The target was an HMA domain-containing protein.

Target sequence: MLILFLTISIQISAQQKNKKVTFEVKGNCGMCKERIEETAIKLKGVKYASWDIPTKQLSLIINENKCNPLDIKKAIAEVGHDTDMAEAEAAVYDKLPECCKYRDPNTIHMDHSKKH

Starting minibinder sequence: MEERHRKLYEKMRKYAESDEDLEEIVEFAKEIYYKQNPEYAASMSPSDLYYEFLQLLEAKMAKKYKYDLLEAEEQ

Computed backbone of the complex, before any changes:
Amino acid sequence: MLILFLTISIQISAQQKNKKVTFEVKGNCGMCKERIEETAIKLKGVKYASWDIPTKQLSLIINENKCNPLDIKKAIAEVGHDTDMAEAEAAVYDKLPECCKYRDPNTIHMDHSKKH
Amino acid sequence: MEERHRKLYEKMRKYAESDEDLEEIVEFAKEIYYKQNPEYAASMSPSDLYYEFLQLLEAKMAKKYKYDLLEAEEQ
């Protein structure tokens, strides 16, 4: 009697406790920076968040056992800031301060940088 | 290591999961902070720049710690 063992190859992605993640978040100004960074840091597993105004890059350290980039992108979009995988609802975006209206190209030059 | 730097580091040790986690966070965050404004960074003494960086990092980590405590109390 031949017993056929079907070995299920479980694709286990190594979950990193301190995964470095960077992605673009749309925004213009220091108020955007505060909102984006605070929204990210409130999430379980996000240990560090820094959004750079000139480059629009959000840099994170995350525990992949507790969160993932897609859920972070969704949370950021829920407070009004577009990412490549999640876009803010119009009603939420429309409530942003005028200097944060990044979908309007005329607002891009309303940068209130806090890098000093 | 200067005393003002050491004091901020010790505060952040309370927020970190381990000494290894803190070191990884500091290294990554320092790299990002120093690269975001290279002209500003070049205009400051290394000691003052590091102090300013540690102040900003400690504030971010304290805020995270506060949110984690509040969430645990609600859960």
């Amino acid at each position: 009697m031949l017993i056929l063992f079907l070995t299920i190859s479980i694709q286990i992605s190594a979950q990193q406790k301190n995964k470095k993640v960077t992605f673009e978040v749309k925004g213009n100004c220091g108020m955007c920076k505060e909102r984006i960074e605070e929204t990210a840091i409130k999430l379980k597993g996000v240990k560090y968040a820094s959004w750079d105004i000139p480059t629009k890059q959000l840099s994170l350290i995350i525990n992949e056992n507790k969160c993932n980039p897609l859920d972070i992108k969704k949370a950021i979009a829920e407070v009004g800031h577009d990412t490549d995988m999640a876009e803010a609802e119009a009603a939420v975006y429309d409530k942003l301060p005028e200097c944060c209206k990044y979908r309007d190209p005329n607002t891009i030059h309303m940068d209130h940088s806090k890098k000093h | 290591m200067e005393e003002r730097h050491r004091k901020l580091y010790e505060k952040m040790r309370k927020y970190a999961e381990s000494d290894e986690d803190l070191e990884e966070i500091v290294e990554f965050a320092k790299e990002i902070y120093y690269k975001q404004n290279p002209e500003y960074a070049a205009s400051m003494s290394p000691s003052d720049l590091y102090y300013e960086f540690l102040q900003l990092l400690e504030a971010k980590m304290a805020k995270k710690y506060k949110y984690d405590l509040l969430e645990a109390e609600e859960q």

All structures and effects on binding described here were computed rather than measured.

The first candidate changed the binder's alanine 29 to glutamine and was predicted to weaken binding greatly. Ala29, in helix 2, had rested against Tyr48 on a target strand. Glutamine kept that contact and added a hydrogen bond to the tyrosine, but was probably too large for the space. The starting design remained the parent.

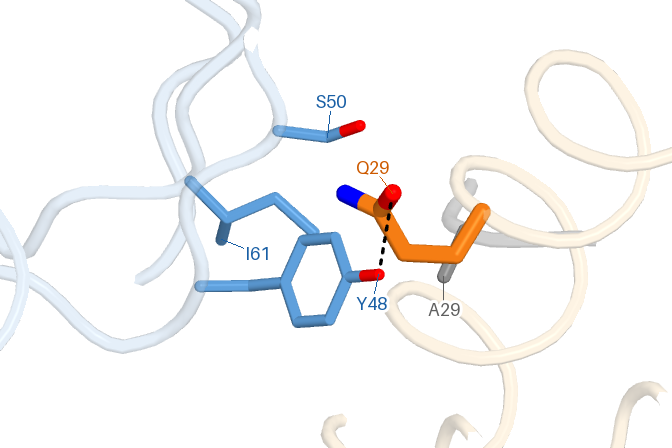
Alanine 29 to glutamine, with the old side chain in gray, the new one in orange and target Tyr48, Ser50 and Ile61 in blue. Throughout, dashed lines are the polar contacts of just the one model drawn; the discussion ignores those that don't recur across predictions.

Changing aspartate 21 to valine, also in helix 2, weakened predicted binding. The aspartate had formed a hydrogen bond with target Asn18 and a salt bridge with target Lys47. Valine, being nonpolar, could supply neither and only grazed those residues.

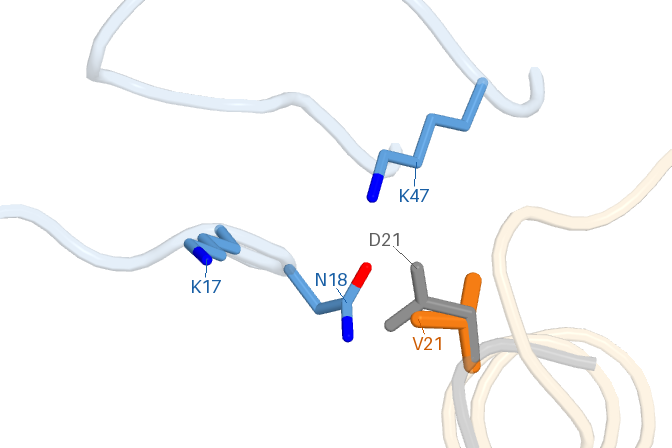
Aspartate 21 to valine, beside target Lys17, Asn18 and Lys47.

In helix 4, lysine 63 to arginine left predicted binding essentially unchanged. The lysine had hardly reached target Glu38, whereas arginine formed a salt bridge with it. The new pairing brought no clear benefit and was not adopted.

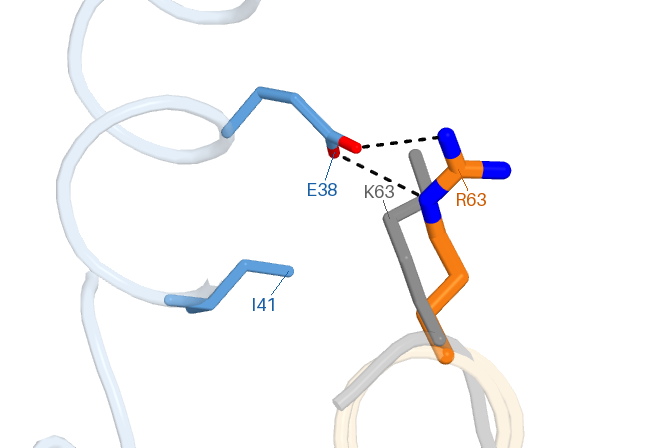
Lysine 63 to arginine, near target Glu38 and Ile41.

Alanine 29 to phenylalanine was predicted to weaken binding sharply. The ring still lay against target Tyr48, but the binder's Ile32 lost contact with target Ser59, and its Gln36 lost a hydrogen bond to target Ser50. The added bulk may have displaced this stretch of helix 2.

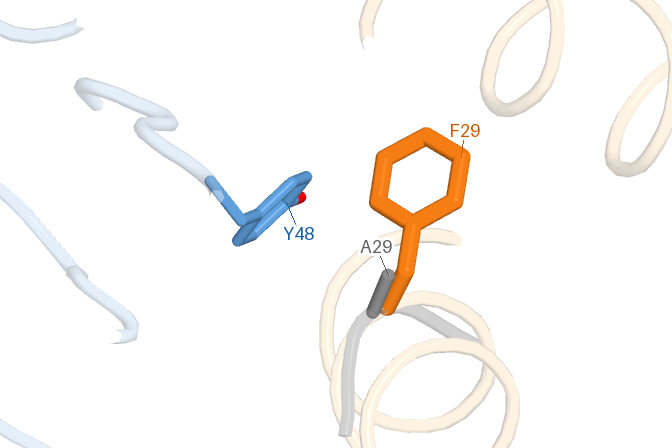
Alanine 29 to phenylalanine, with target Tyr48.

The next candidate, isoleucine 32 to alanine, weakened modelled binding. The isoleucine had reached from helix 2 to target Ser59, while alanine merely brushed target Tyr48. A methyl group appeared too short to cover the target's strands from here.

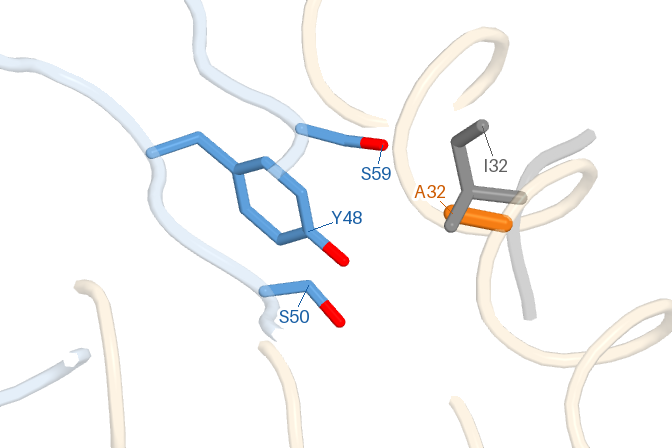
Isoleucine 32 to alanine, facing target Tyr48, Ser50 and Ser59.

Aspartate 21 to glutamate made little difference to predicted binding. Glutamate lay against target Lys47 and preserved the salt bridge, although the hydrogen bond to target Asn18 disappeared, as did the bridge from binder Glu17 to that same lysine. Set beside the valine result, this suggested that charge mattered more than the hydrogen bond.

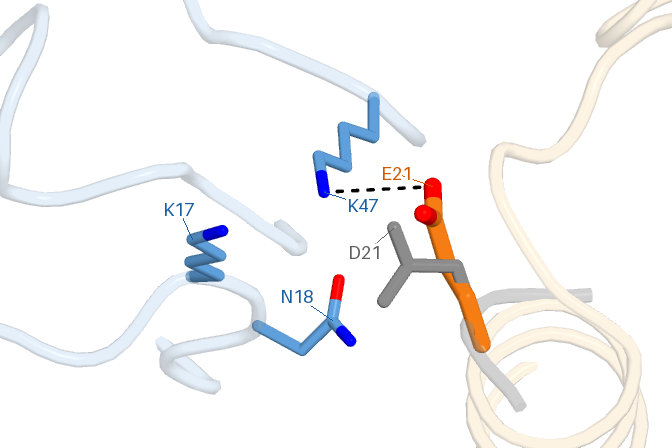
Aspartate 21 to glutamate, alongside target Lys17, Asn18 and Lys47.

With aspartate 21 to proline, binding was predicted to weaken severely. The complex could not be modelled reliably, so the new contacts were unknown. Proline lacks the carboxylate that had engaged target Asn18 and Lys47, and its constrained backbone may also have distorted helix 2.

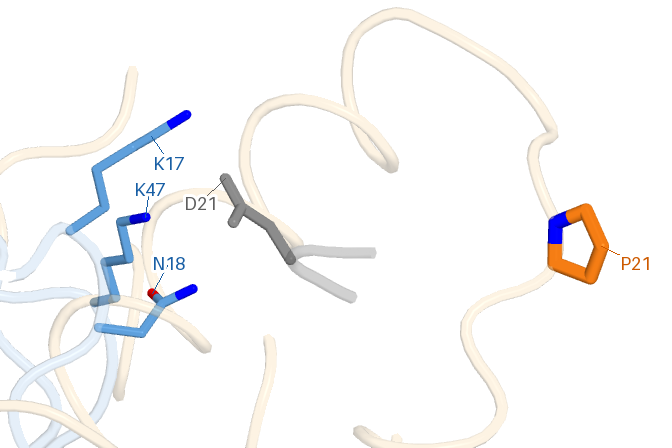
Aspartate 21 to proline, overlaid on the parent's pose near target Lys17, Asn18 and Lys47.

Asparagine 37 to arginine, in a binder loop, had no appreciable effect on computed binding. Neither side chain touched the target consistently, and the starting design was still the parent.

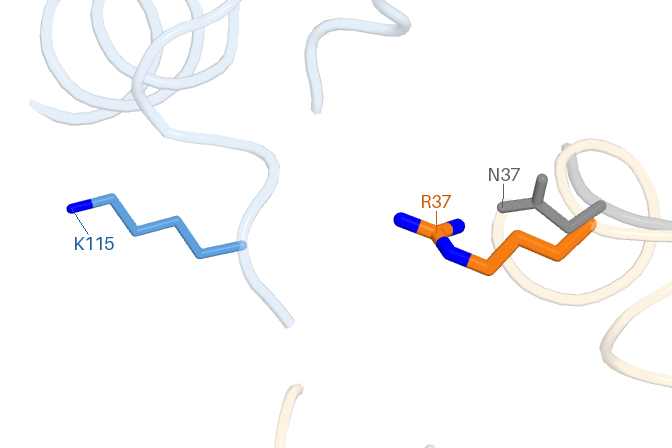
Asparagine 37 to arginine, shown with target Lys115.

Glutamate 24 to leucine, in helix 2, was predicted to strengthen binding. Leucine gave up the hydrogen bond to target Asn18 but stayed packed against it. Elsewhere, binder Gln36 gained a hydrogen bond to the backbone of target Ser50, and binder Glu17 lost its salt bridge to target Lys47. The helix may have settled more favorably, though the contacts did not establish a cause. This candidate became the parent.

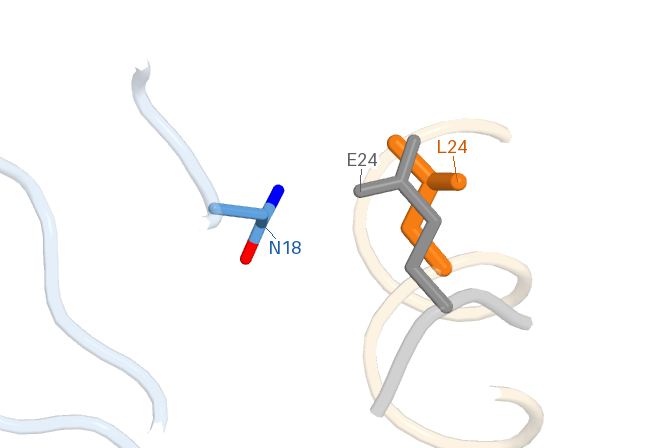
Glutamate 24 to leucine, next to target Asn18.

On that parent, glutamate 71 to lysine in helix 4 weakened predicted binding. A salt bridge with target Lys44 gave way to a hydrogen bond with the backbone of target Lys42, and several contacts along helix 2 shifted. A positive charge probably suited this lysine-rich patch less well than a negative one.

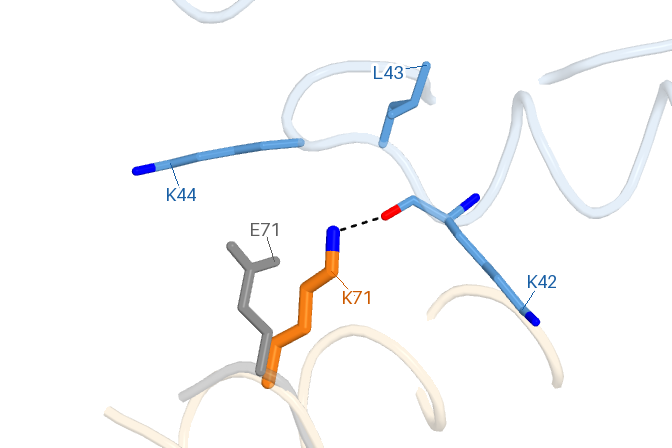
Glutamate 71 to lysine, near target Lys42, Leu43 and Lys44.

Alanine 29 to glutamate was predicted to weaken binding by a wide margin. Like glutamine, it touched target Tyr48 and formed a hydrogen bond with it. Among other shifts, binder Ile25, Phe28 and Glu31 lost their respective contacts with target Lys47, Asn18 and Lys20. Polar, aromatic and acidic replacements had all fared badly, pointing to size as the shared problem.

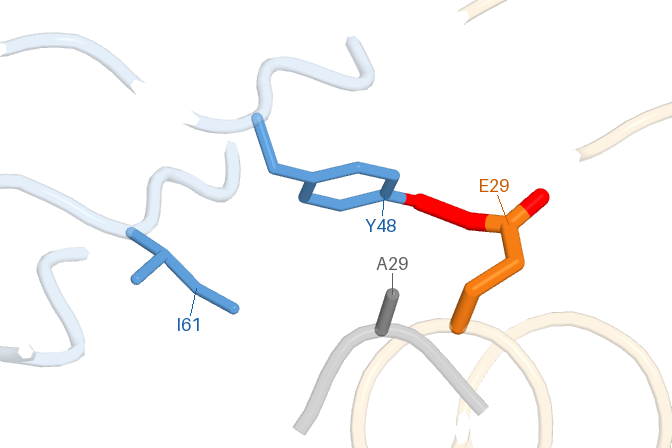
Alanine 29 to glutamate, with target Tyr48 and Ile61.

One candidate combined leucine 56 to phenylalanine with lysine 64 to methionine, both in helix 4, and weakened computed binding. Either residue at position 56 only skimmed target Tyr48. Binder Lys64 had donated hydrogen bonds to the backbone of target Ile41, Leu43 and Val46, whereas methionine offered only packing, against target Ile41, Lys47 and Tyr48. Losing an amino group well suited to those backbone carbonyls was a plausible cause, but neither substitution was tested alone.

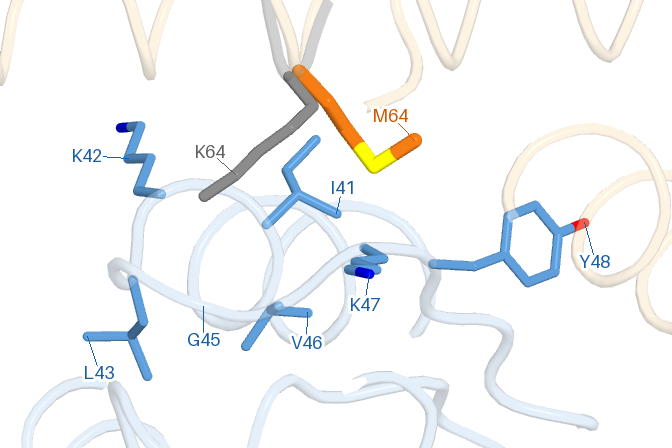
Lysine 64 to methionine, among target residues including Ile41, Leu43, Val46, Lys47 and Tyr48.

Tyrosine 40 to lysine, in helix 3, strengthened predicted binding. Neither residue made a lasting contact with the target, so the interface did not explain the gain. The new parent carried both Leu24 and Lys40.

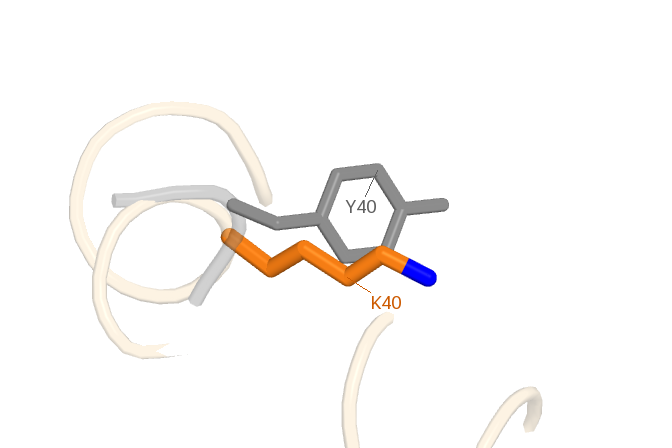
Tyrosine 40 to lysine, with the earlier binder superimposed on the candidate's pose.

Leucine 24 to glutamate together with phenylalanine 28 to leucine was predicted to strengthen binding. Restoring Glu24 brought back its hydrogen bond to target Asn18. One turn along helix 2, Leu28 kept the phenylalanine's contacts with target Asn18 and Ile61 but no longer touched target Lys20, which binder Ile32 now reached. The smaller side chain may have fitted the strands better, although the effects of the two substitutions could not be separated. Both were carried forward with Lys40.

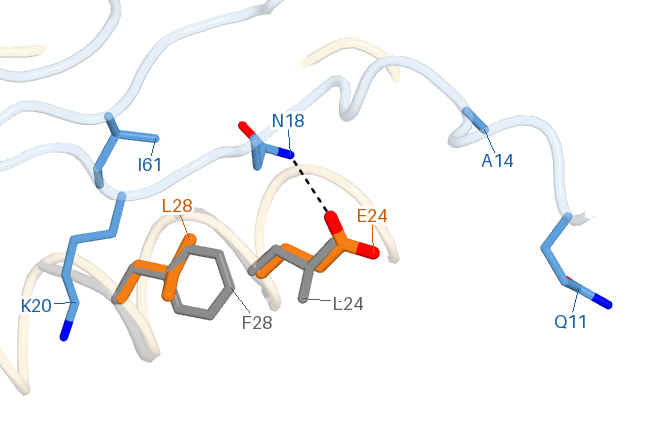
Leucine 24 to glutamate and phenylalanine 28 to leucine, with target residues including Asn18, Lys20 and Ile61.

Predicted binding held about level when glutamate 31 was changed to aspartate in helix 2. The shorter acid retained the salt bridge to target Lys20, while binder Lys35 came close to that like charge. Either acid seemed adequate, and the parent kept glutamate.

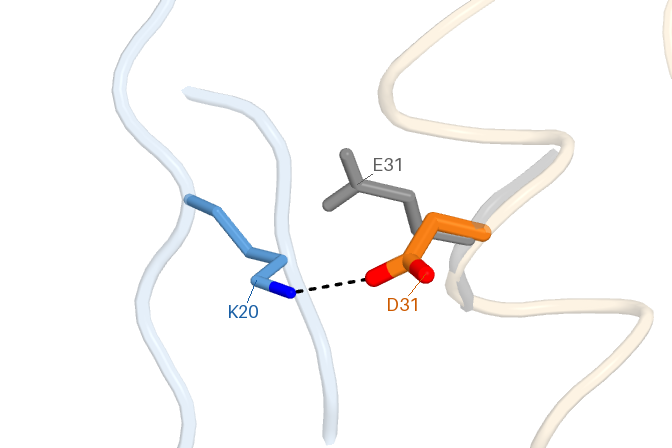
Glutamate 31 to aspartate, opposite target Lys20.

Leucine 57 to phenylalanine, in helix 4, was predicted to weaken binding. Both side chains sat against target Tyr48, and binder Ile25 gained a contact with target Asn18. The contacts showed no obvious loss, though the rigid ring may have fitted the tyrosine less comfortably.

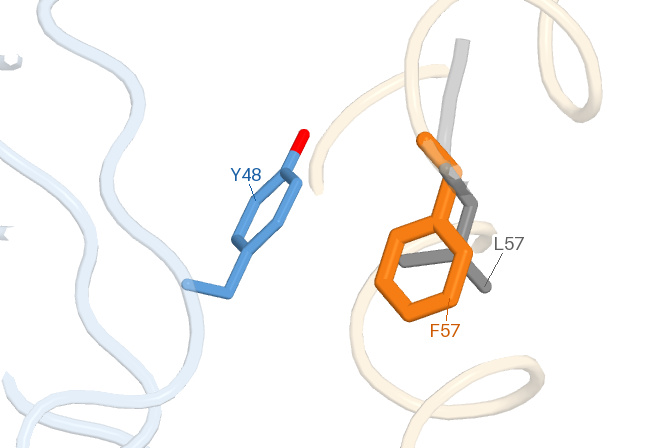
Leucine 57 to phenylalanine, beside target Tyr48.

Aspartate 21 to glutamate, now made in the parent with Leu28 and Lys40, again left modelled binding much the same. The salt bridge to target Lys47 survived, while the hydrogen bond to target Asn18 and the packing of binder Ile25 against the lysine did not. Aspartate was retained.

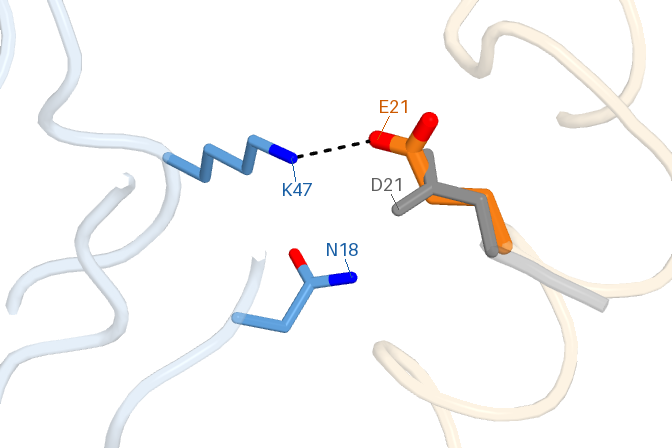
Aspartate 21 to glutamate, near target Asn18 and Lys47.

Pairing tyrosine 9 to phenylalanine with aspartate 21 to glutamate was predicted neither to strengthen nor to weaken binding appreciably. Position 9, in helix 1, had no persistent target contact with either ring. The interface changed just as it had with Glu21 alone, suggesting that the tyrosine's hydroxyl was dispensable.

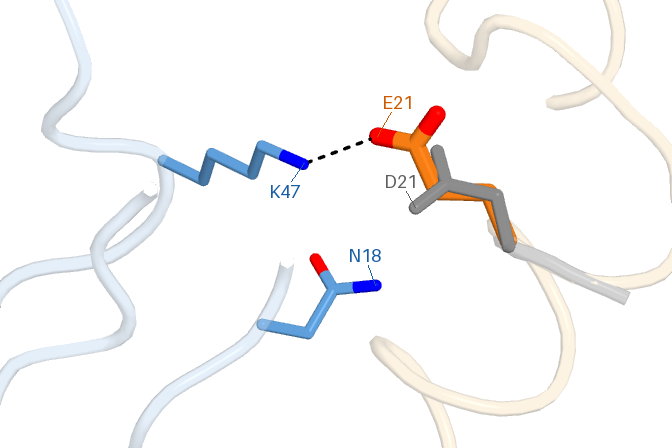
Aspartate 21 to glutamate in the paired candidate, with target Asn18 and Lys47.

Lysine 60 to isoleucine, in helix 4, left predicted binding roughly unchanged. The lysine had formed a salt bridge with target Glu37, a hydrogen bond to the backbone of target Ala49 and a packing contact with target Tyr48. Isoleucine lost the polar interactions but nestled against target Ile41 and Tyr48, which may have compensated. It was not adopted.

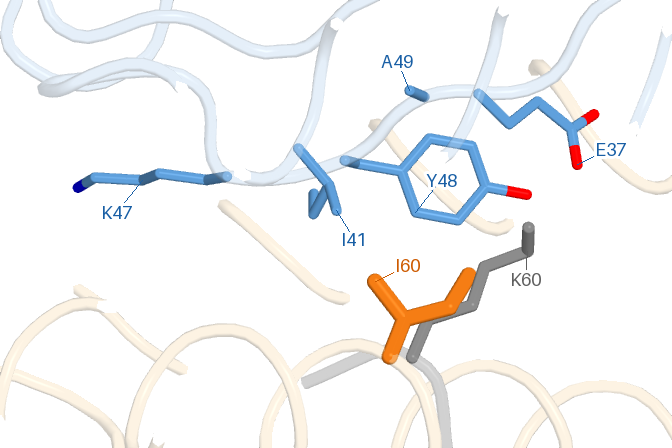
Lysine 60 to isoleucine, among target Glu37, Ile41, Lys47, Tyr48 and Ala49.

The best design overall differed from the start by phenylalanine 28 to leucine and tyrosine 40 to lysine, position 24 having returned to glutamate. It was predicted to bind far more strongly than the start, and its interface was modelled with confidence.

Final sequence: MEERHRKLYEKMRKYAESDEDLEEIVELAKEIYYKQNPEKAASMSPSDLYYEFLQLLEAKMAKKYKYDLLEAEEQ

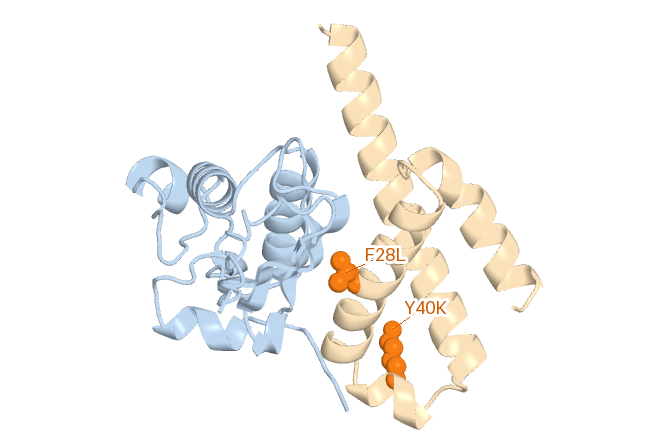
The final complex, with the target in pale blue, the binder in pale orange and side chains that differ from the start as orange spheres.

The predictions favored a binder whose helices 2 and 4 fitted closely around target Tyr48 and the adjoining strands. That meant a small alanine at binder position 29, leucine rather than phenylalanine at 57, and isoleucine rather than alanine at 32. Leucine at 28 did well in combination with glutamate at 24. Binder Ile25, Gln36 and Tyr67 also lined the interface but were never varied, and lysine at 40 was favored without any steady contact.

Among polar interactions, the predictions favored an acid at binder position 21 facing target Lys47, and accepted either acid at 31 facing target Lys20. Binder Lys64 appeared worth keeping for its hydrogen bonds to the target backbone, though the evidence came from a paired substitution. Position 60 tolerated isoleucine, and 63 tolerated arginine. The changes to avoid were valine at 21, reversing the charge at 71 and, above all, proline at 21 or added bulk at 29.